Client: A histidine sits in a loop near the end of my target, a restriction endonuclease, and my starting nanobody is modelled against it.

Target: MKAGHLTLAKVDAMTGTEFEDLVASLCRRDGCTQVRRVGGANDNRADVVGRLPDGRSLVIQCKRYAPTSTIAIRELRDLLGAKVHFAADLAVLVTTTRFSSPSERFALEHGILAVHRDHLGL

Nanobody: QVQLVESGGGLVRTGGSLRLSCAASGSDSRIFHAKWYRQAPGLQREWIATIFSSGSVDYASSVEGRFTGSRENEETVYLYLNNLEPEDTAVYYCEVTILRTFRNYWGQGTQVTVSS

The predicted pose of the binder on its target:
Amino acid sequence: MKAGHLTLAKVDAMTGTEFEDLVASLCRRDGCTQVRRVGGANDNRADVVGRLPDGRSLVIQCKRYAPTSTIAIRELRDLLGAKVHFAADLAVLVTTTRFSSPSERFALEHGILAVHRDHLGL
Amino acid sequence: QVQLVESGGGLVRTGGSLRLSCAASGSDSRIFHAKWYRQAPGLQREWIATIFSSGSVDYASSVEGRFTGSRENEETVYLYLNNLEPEDTAVYYCEVTILRTFRNYWGQGTQVTVSS
């Protein structure tokens, strides 16, 4: 996968902040508007917010972890809280590592999109 | 605009097999996840399998061990139906979520008929 010479290995080497910036830029590429980084200790665990072209609001959490890590269900619960806090139509967790089957099932049951970096269309 | 086409249904005898296909086409039609459902006449639509973006698959207990879901590529998923029984007769539907838009699309359905 190539988009402006960015490889998956380069994505895996990014800092958390660089990964968040990449995700925000990919949202804009895909037609999202009002895309902004959110931050601070009191942000209810959202990293990026935006609006899809069809008008649905979106909250995104980005997790750049080692490839051998697995996303814990607690992180999906935190994102579910952010979805409620922002009254968002969709919640997405984007990560460089993998989801366990229980985590994928939890995400589907609660309207969370569990996205591995392989699906970013780099 | 994304088009979703289901195919692979047909008439088979008890014990037979079919491969159902669900293919998305159009501009940037990559499938994030897909669900397979079926509906027999007069019954509620029944969830039968979910193919996650990872390639992992969950199955309803009614079909586990006989049906296998898989991804062919980013635009196509399959459902392999094995050891078919007359009660598997139904219209089979897929619902996909397209990665770029996060919108859900349904196909038109494909008829599976299992004769005794």

Consultant: Every structure and outcome here is a computed expectation, which real binding may not match. Numbering is sequential along each chain, without an antibody scheme. Substitutions are always in the nanobody, and each mutant is compared with the parent, the best design so far.

Client: What about K35R/F52Y? K35 touches target L108, and F52 lies against target E104, R105 and L108.

Consultant: The mutant is predicted to bind worse. It has no reliable pose, so even these conservative changes go unexplained.

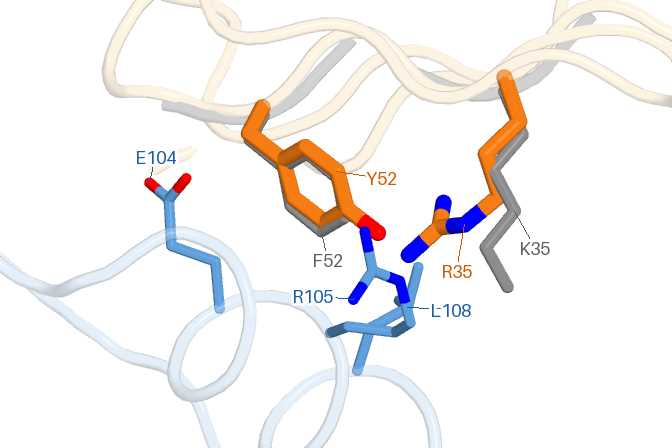
K35R/F52Y beside target E104, R105 and L108, with old side chains gray, new ones orange and target residues blue. Only one of the repeated predictions is pictured each time, with dashes for its possible hydrogen bonds; the description keeps to bonds found in a majority of the models.

Client: And R30S/T101S? R30 is near the like-charged target R29, and T101's backbone hydrogen-bonds to target R56.

Consultant: That scores below the parent. Its placement is uncertain, so I cannot say which substitution costs more.

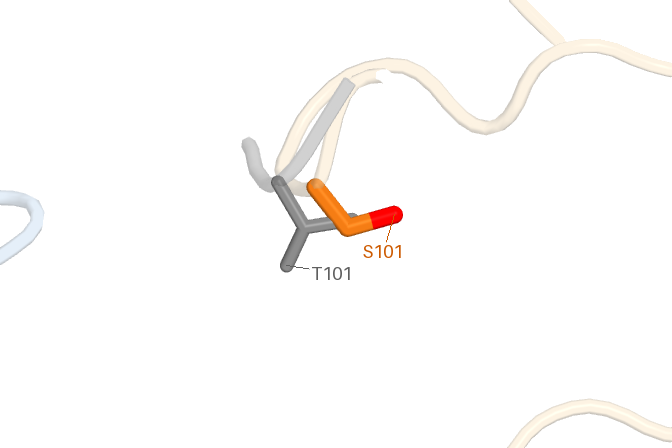
T101S, with no target residue close enough to draw.

Client: V57T/N104S changes two residues without steady target contacts.

Consultant: It scores about level, and the parent stays. T57 only grazes target R105 and S104 makes no lasting contact, suggesting both are peripheral.

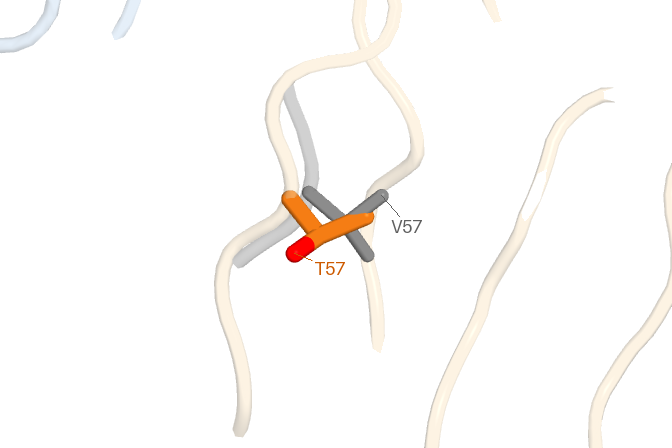
V57T, with no target residue in drawing range.

Client: K35D/D58R reverses two charges. K35 meets target L108, and D58 forms a salt bridge with target R105.

Consultant: Predicted binding is far worse. No dependable pose emerges, but arginine at 58 would plausibly repel R105.

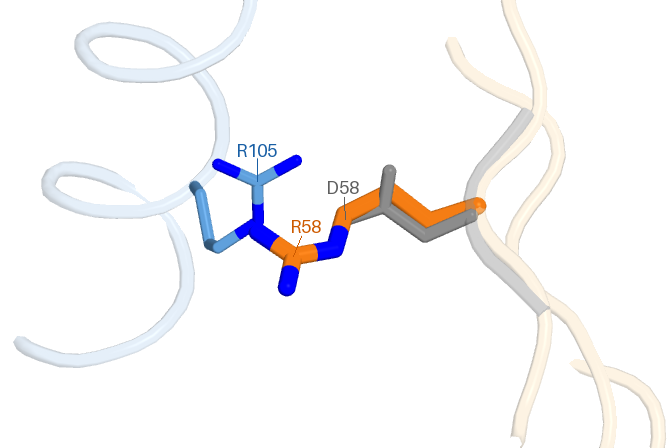
D58R near target R105, with the mutant laid onto the parent's pose.

Client: What of R30Y/T50G, at the arginine near target R29 and a threonine touching target L108?

Consultant: It falls far below the parent, with no trustworthy pose. Glycine may remove useful packing or loosen CDR2.

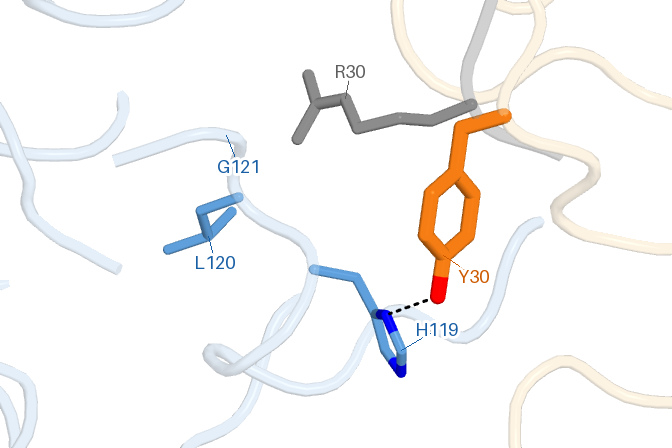
R30Y beside target H119, L120 and G121.

Client: F52R/R100K? F52 covers the target helix around R105, while R100 just brushes target D30.

Consultant: This pair is predicted to impair binding. The pose is unresolved, though a positive charge beside R105 seems a poor substitute for the ring.

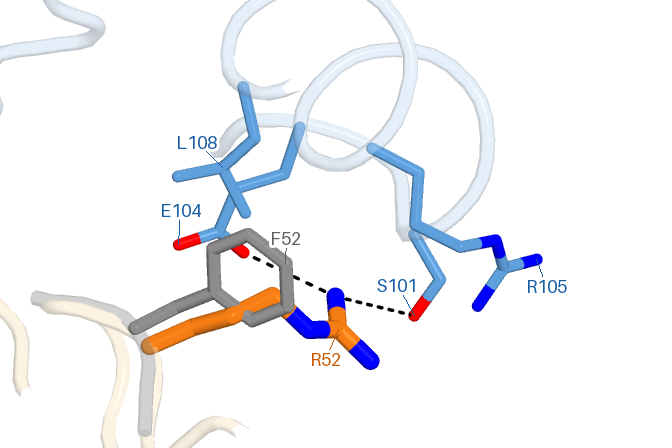
F52R with target S101, E104, R105 and L108.

Client: In CDR3, L99 rests on target H119. F102 contacts target L52, L90, V92 and L113, and its backbone bonds to target R56. How does L99R/F102H fare?

Consultant: It scores far below the parent and finds no convincing pose. Polar replacements probably suit that greasy patch badly.

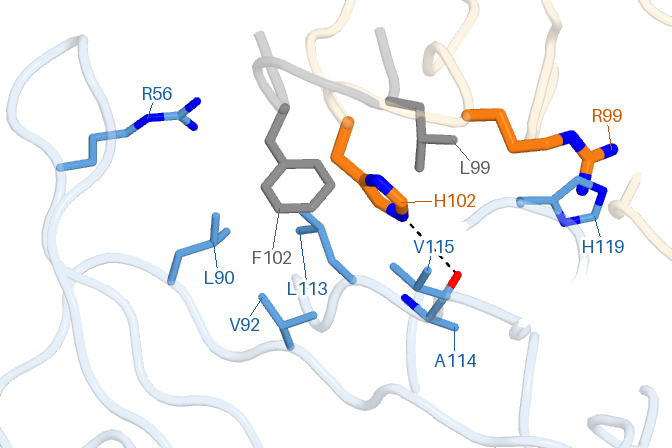
L99R/F102H near target L90, V92, L113 and H119.

Client: R30N/F52D also alters the neighbor of target R29 and the ring on the target helix.

Consultant: The mutant is predicted to bind far worse. Its position is unclear, but aspartate would offer target L108 little and might repel target E104.

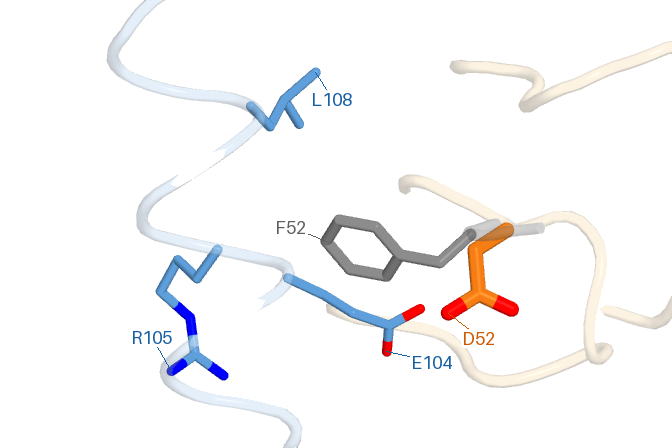
F52D by target E104, R105 and L108, with the mutant superimposed on the parent's pose.

Client: K35R/S56T? K35 contacts target L108, and S56 skims target S101 and E104.

Consultant: It scores below the parent, without a settled pose. Both K35R mutants lose ground, although each carries a second change.

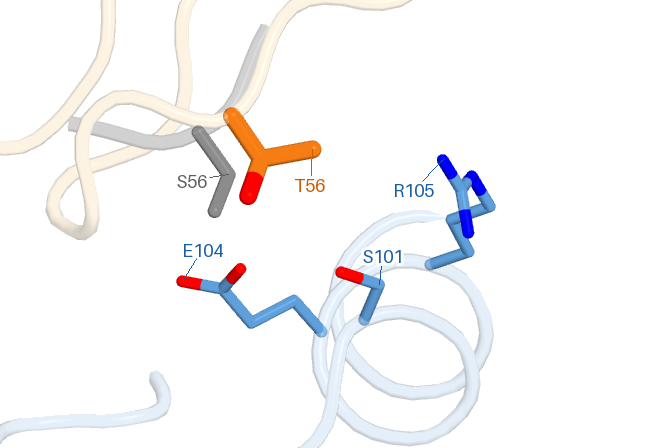
S56T near target S101, E104 and R105.

Client: D28P/K35L replaces that lysine on target L108 and an aspartate with no steady contact.

Consultant: It is predicted to bind far better and becomes the parent. Neither new residue touches the target consistently, so direct contacts don't explain it. Elsewhere, F32 gains target H119 and L99 gains target V115, while some CDR3 contacts disappear. Proline may stiffen CDR1, or shedding the charge at 35 may help.

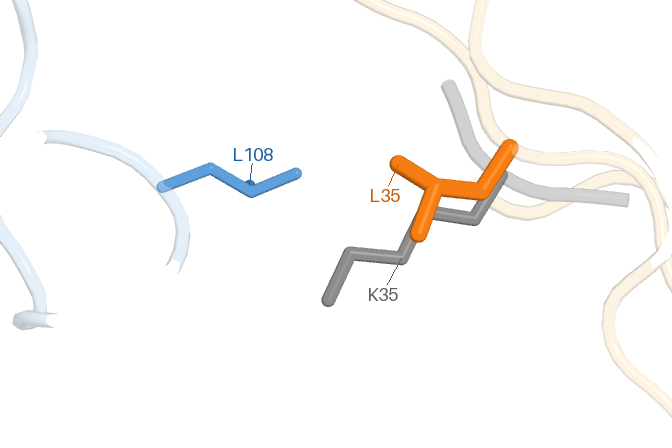
K35L beside target L108.

Client: What about S53R/S54G? S53 touches target H119, and S54 hydrogen-bonds to target E104.

Consultant: That scores far below the new parent, with no credible pose. Arginine may crowd the turn, and glycine has no hydroxyl for E104.

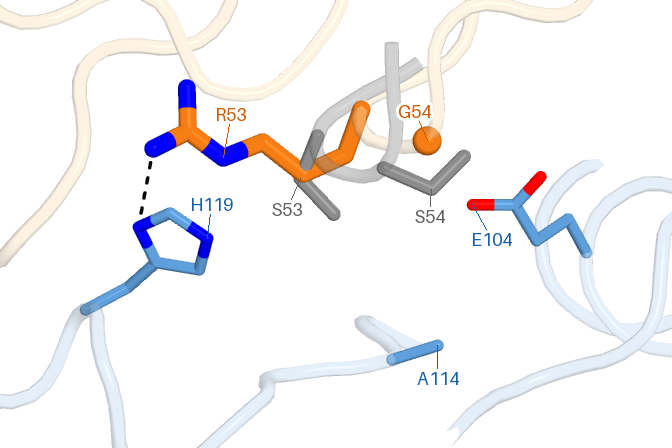
S53R/S54G with target E104, A114 and H119.

Client: And F32D/S53Y? F32 lies on target L113, V115 and H119, and S53 shares that histidine.

Consultant: Predicted binding is much worse, and the pose is undetermined. A charge against hydrophobic residues and bulk at 53 are both plausible causes.

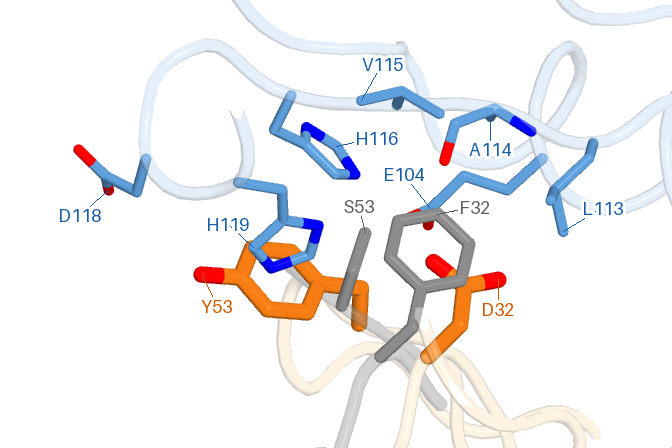
F32D/S53Y near target E104, L113, V115 and H119.

Client: F32H/T101S changes the same ring, plus a threonine that now lacks steady contact.

Consultant: This is predicted to improve binding and is carried forward. H32 packs against target L113 and A114 and hydrogen-bonds to the A114 backbone, which phenylalanine's ring cannot do. Nanobody S101 makes a backbone bond to target R56. T101S also appeared in a losing pair, so I suspect the histidine, without proof.

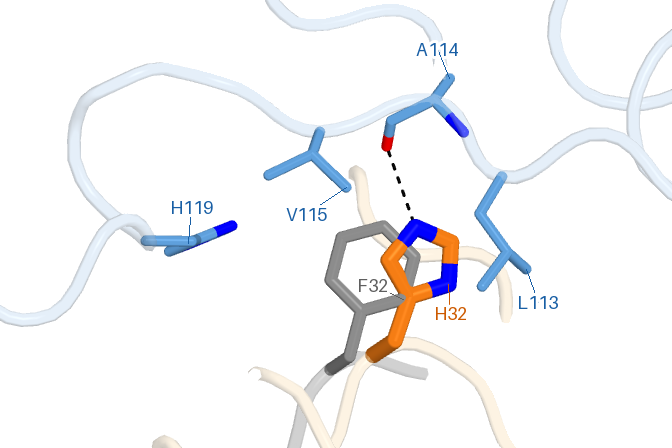
F32H with target L113, A114, V115 and H119.

Client: R100Y/R103M? R100 now has a salt bridge to target D30 but sits near target R29. R103 hardly reaches target D54 and R56.

Consultant: The mutant scores above the parent and replaces it. Y100 nestles against target L26, C27, D30, L120 and G121, hydrogen-bonding to the L120 backbone. M103 covers target L52, P53 and D54. The added packing apparently outweighs the lost salt bridge.

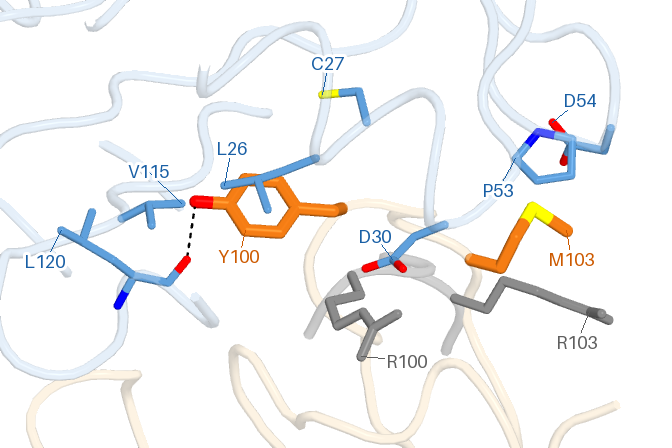
R100Y/R103M among target L26, C27, D30, P53, D54 and L120.

Client: P28Y/Y100A alters that tyrosine and the proline, which now touches target D30.

Consultant: It is predicted to bind far worse. A100 keeps only target D30, and Y28 has no stable contact. Losing the broad packing at 100 is the likeliest cause, though the proline may matter too.

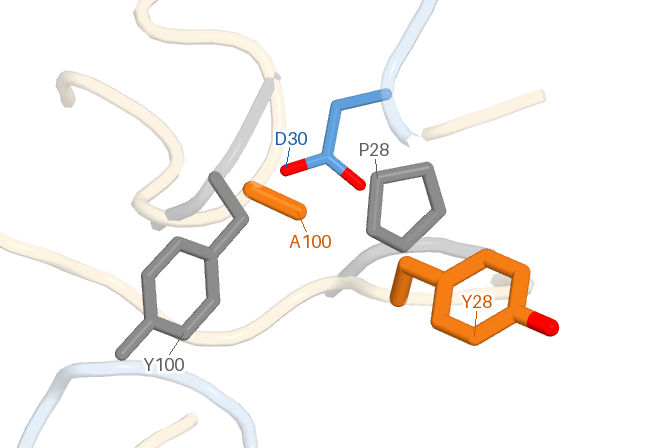
P28Y/Y100A near target D30, with the parent laid onto the mutant's pose.

Client: S101T/M103R? Nanobody S101 touches target P53, and M103 spans target L52, P53 and D54.

Consultant: That lands far below the parent, even though T101 bonds to target R56 through its backbone and R103 forms a salt bridge with target D54. Packing on target L52 and P53 may be worth more.

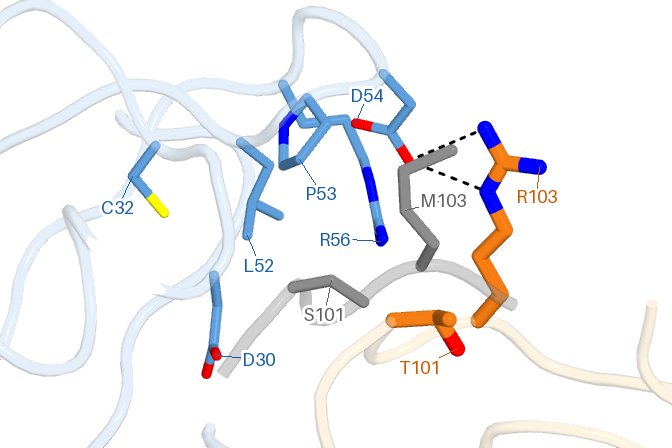
S101T/M103R near target L52, P53, D54 and R56.

Client: S53 now hydrogen-bonds to target E104 and H116, and L99 rests on target V115. What does S53H/L99K do?

Consultant: It is predicted to impair binding. Yet H53 bonds to the backbone of target A114, H116 and H119, and K99 keeps V115 while bonding to the H119 backbone. These contacts don't account for the loss, though burying lysine could be costly.

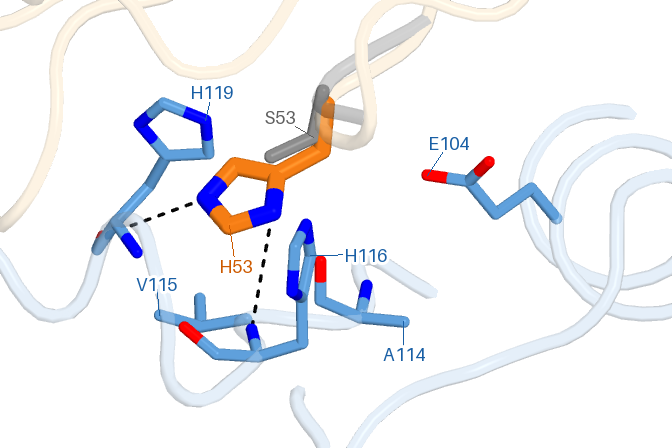
S53H with target E104, A114, V115, H116 and H119.

Client: P28D/H32F restores two starting residues. P28 touches target D30, and H32 bonds to the backbone of target A114.

Consultant: The mutant scores far below the parent. D28 gains a salt bridge to target R29 but sits near the like-charged target D30. F32 packs on target L113, A114 and V115 without the hydrogen bond. Either change could be responsible.

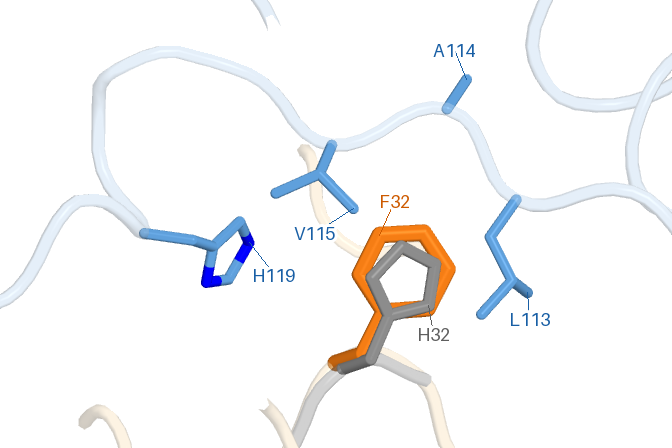
H32F beside target L113, A114, V115 and H119.

Client: And L99W/F102H? L99 meets target V115, and F102 contacts target C27, C32, L52, L58, L90, V92 and L113.

Consultant: It is predicted to bind far worse. W99 shifts to target H119, and H102 loses both cysteines. Histidine is probably too polar for this pocket, although both F102H mutants also change L99.

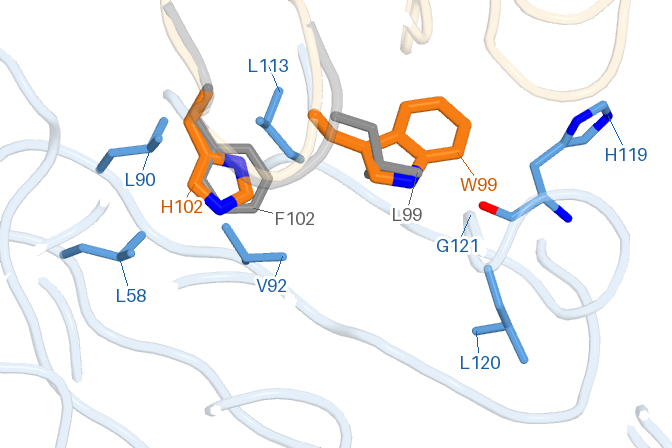
L99W/F102H near target L58, L90, V92, L113 and H119.

Client: Which design comes out best?

Consultant: The one carrying D28P/F32H/K35L/R100Y/T101S/R103M. It is predicted to bind far better than the start, with a confidently modelled interface.

Final sequence: QVQLVESGGGLVRTGGSLRLSCAASGSPSRIHHALWYRQAPGLQREWIATIFSSGSVDYASSVEGRFTGSRENEETVYLYLNNLEPEDTAVYYCEVTILYSFMNYWGQGTQVTVSS

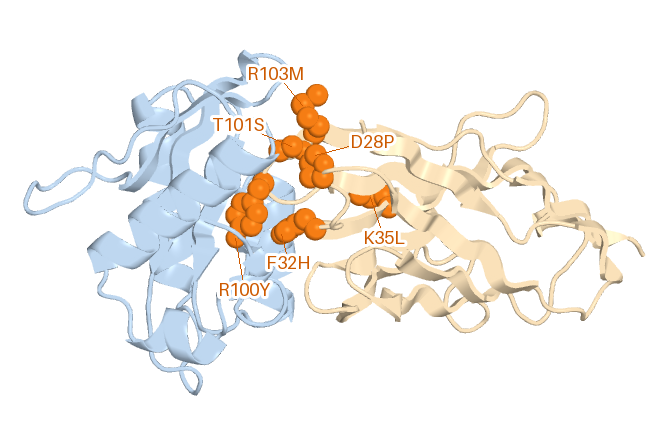
The final complex, with the target pale blue, the nanobody pale orange and changed side chains as orange spheres.

Client: So what does this target want?

Consultant: The predictions favor a largely hydrophobic CDR3: F102 in the pocket around target L52, L90 and V92, Y100 between target L26 and L120, M103 over target P53, and L99 on target V115. In CDR1, they favor a ring at 32 that can hydrogen-bond to target A114, with P28 and L35 as a pair. In CDR2, they favor F52 on the helix, small serines at 53 and 54 near target E104 and H116, and D58 opposite target R105.

They disfavor charges at 32, 35, 52 and 99, bulk at 53, a polar ring at 102, and trading packing for salt bridges at 100 or 103. Since every mutant changes two positions, each single-residue preference remains an inference.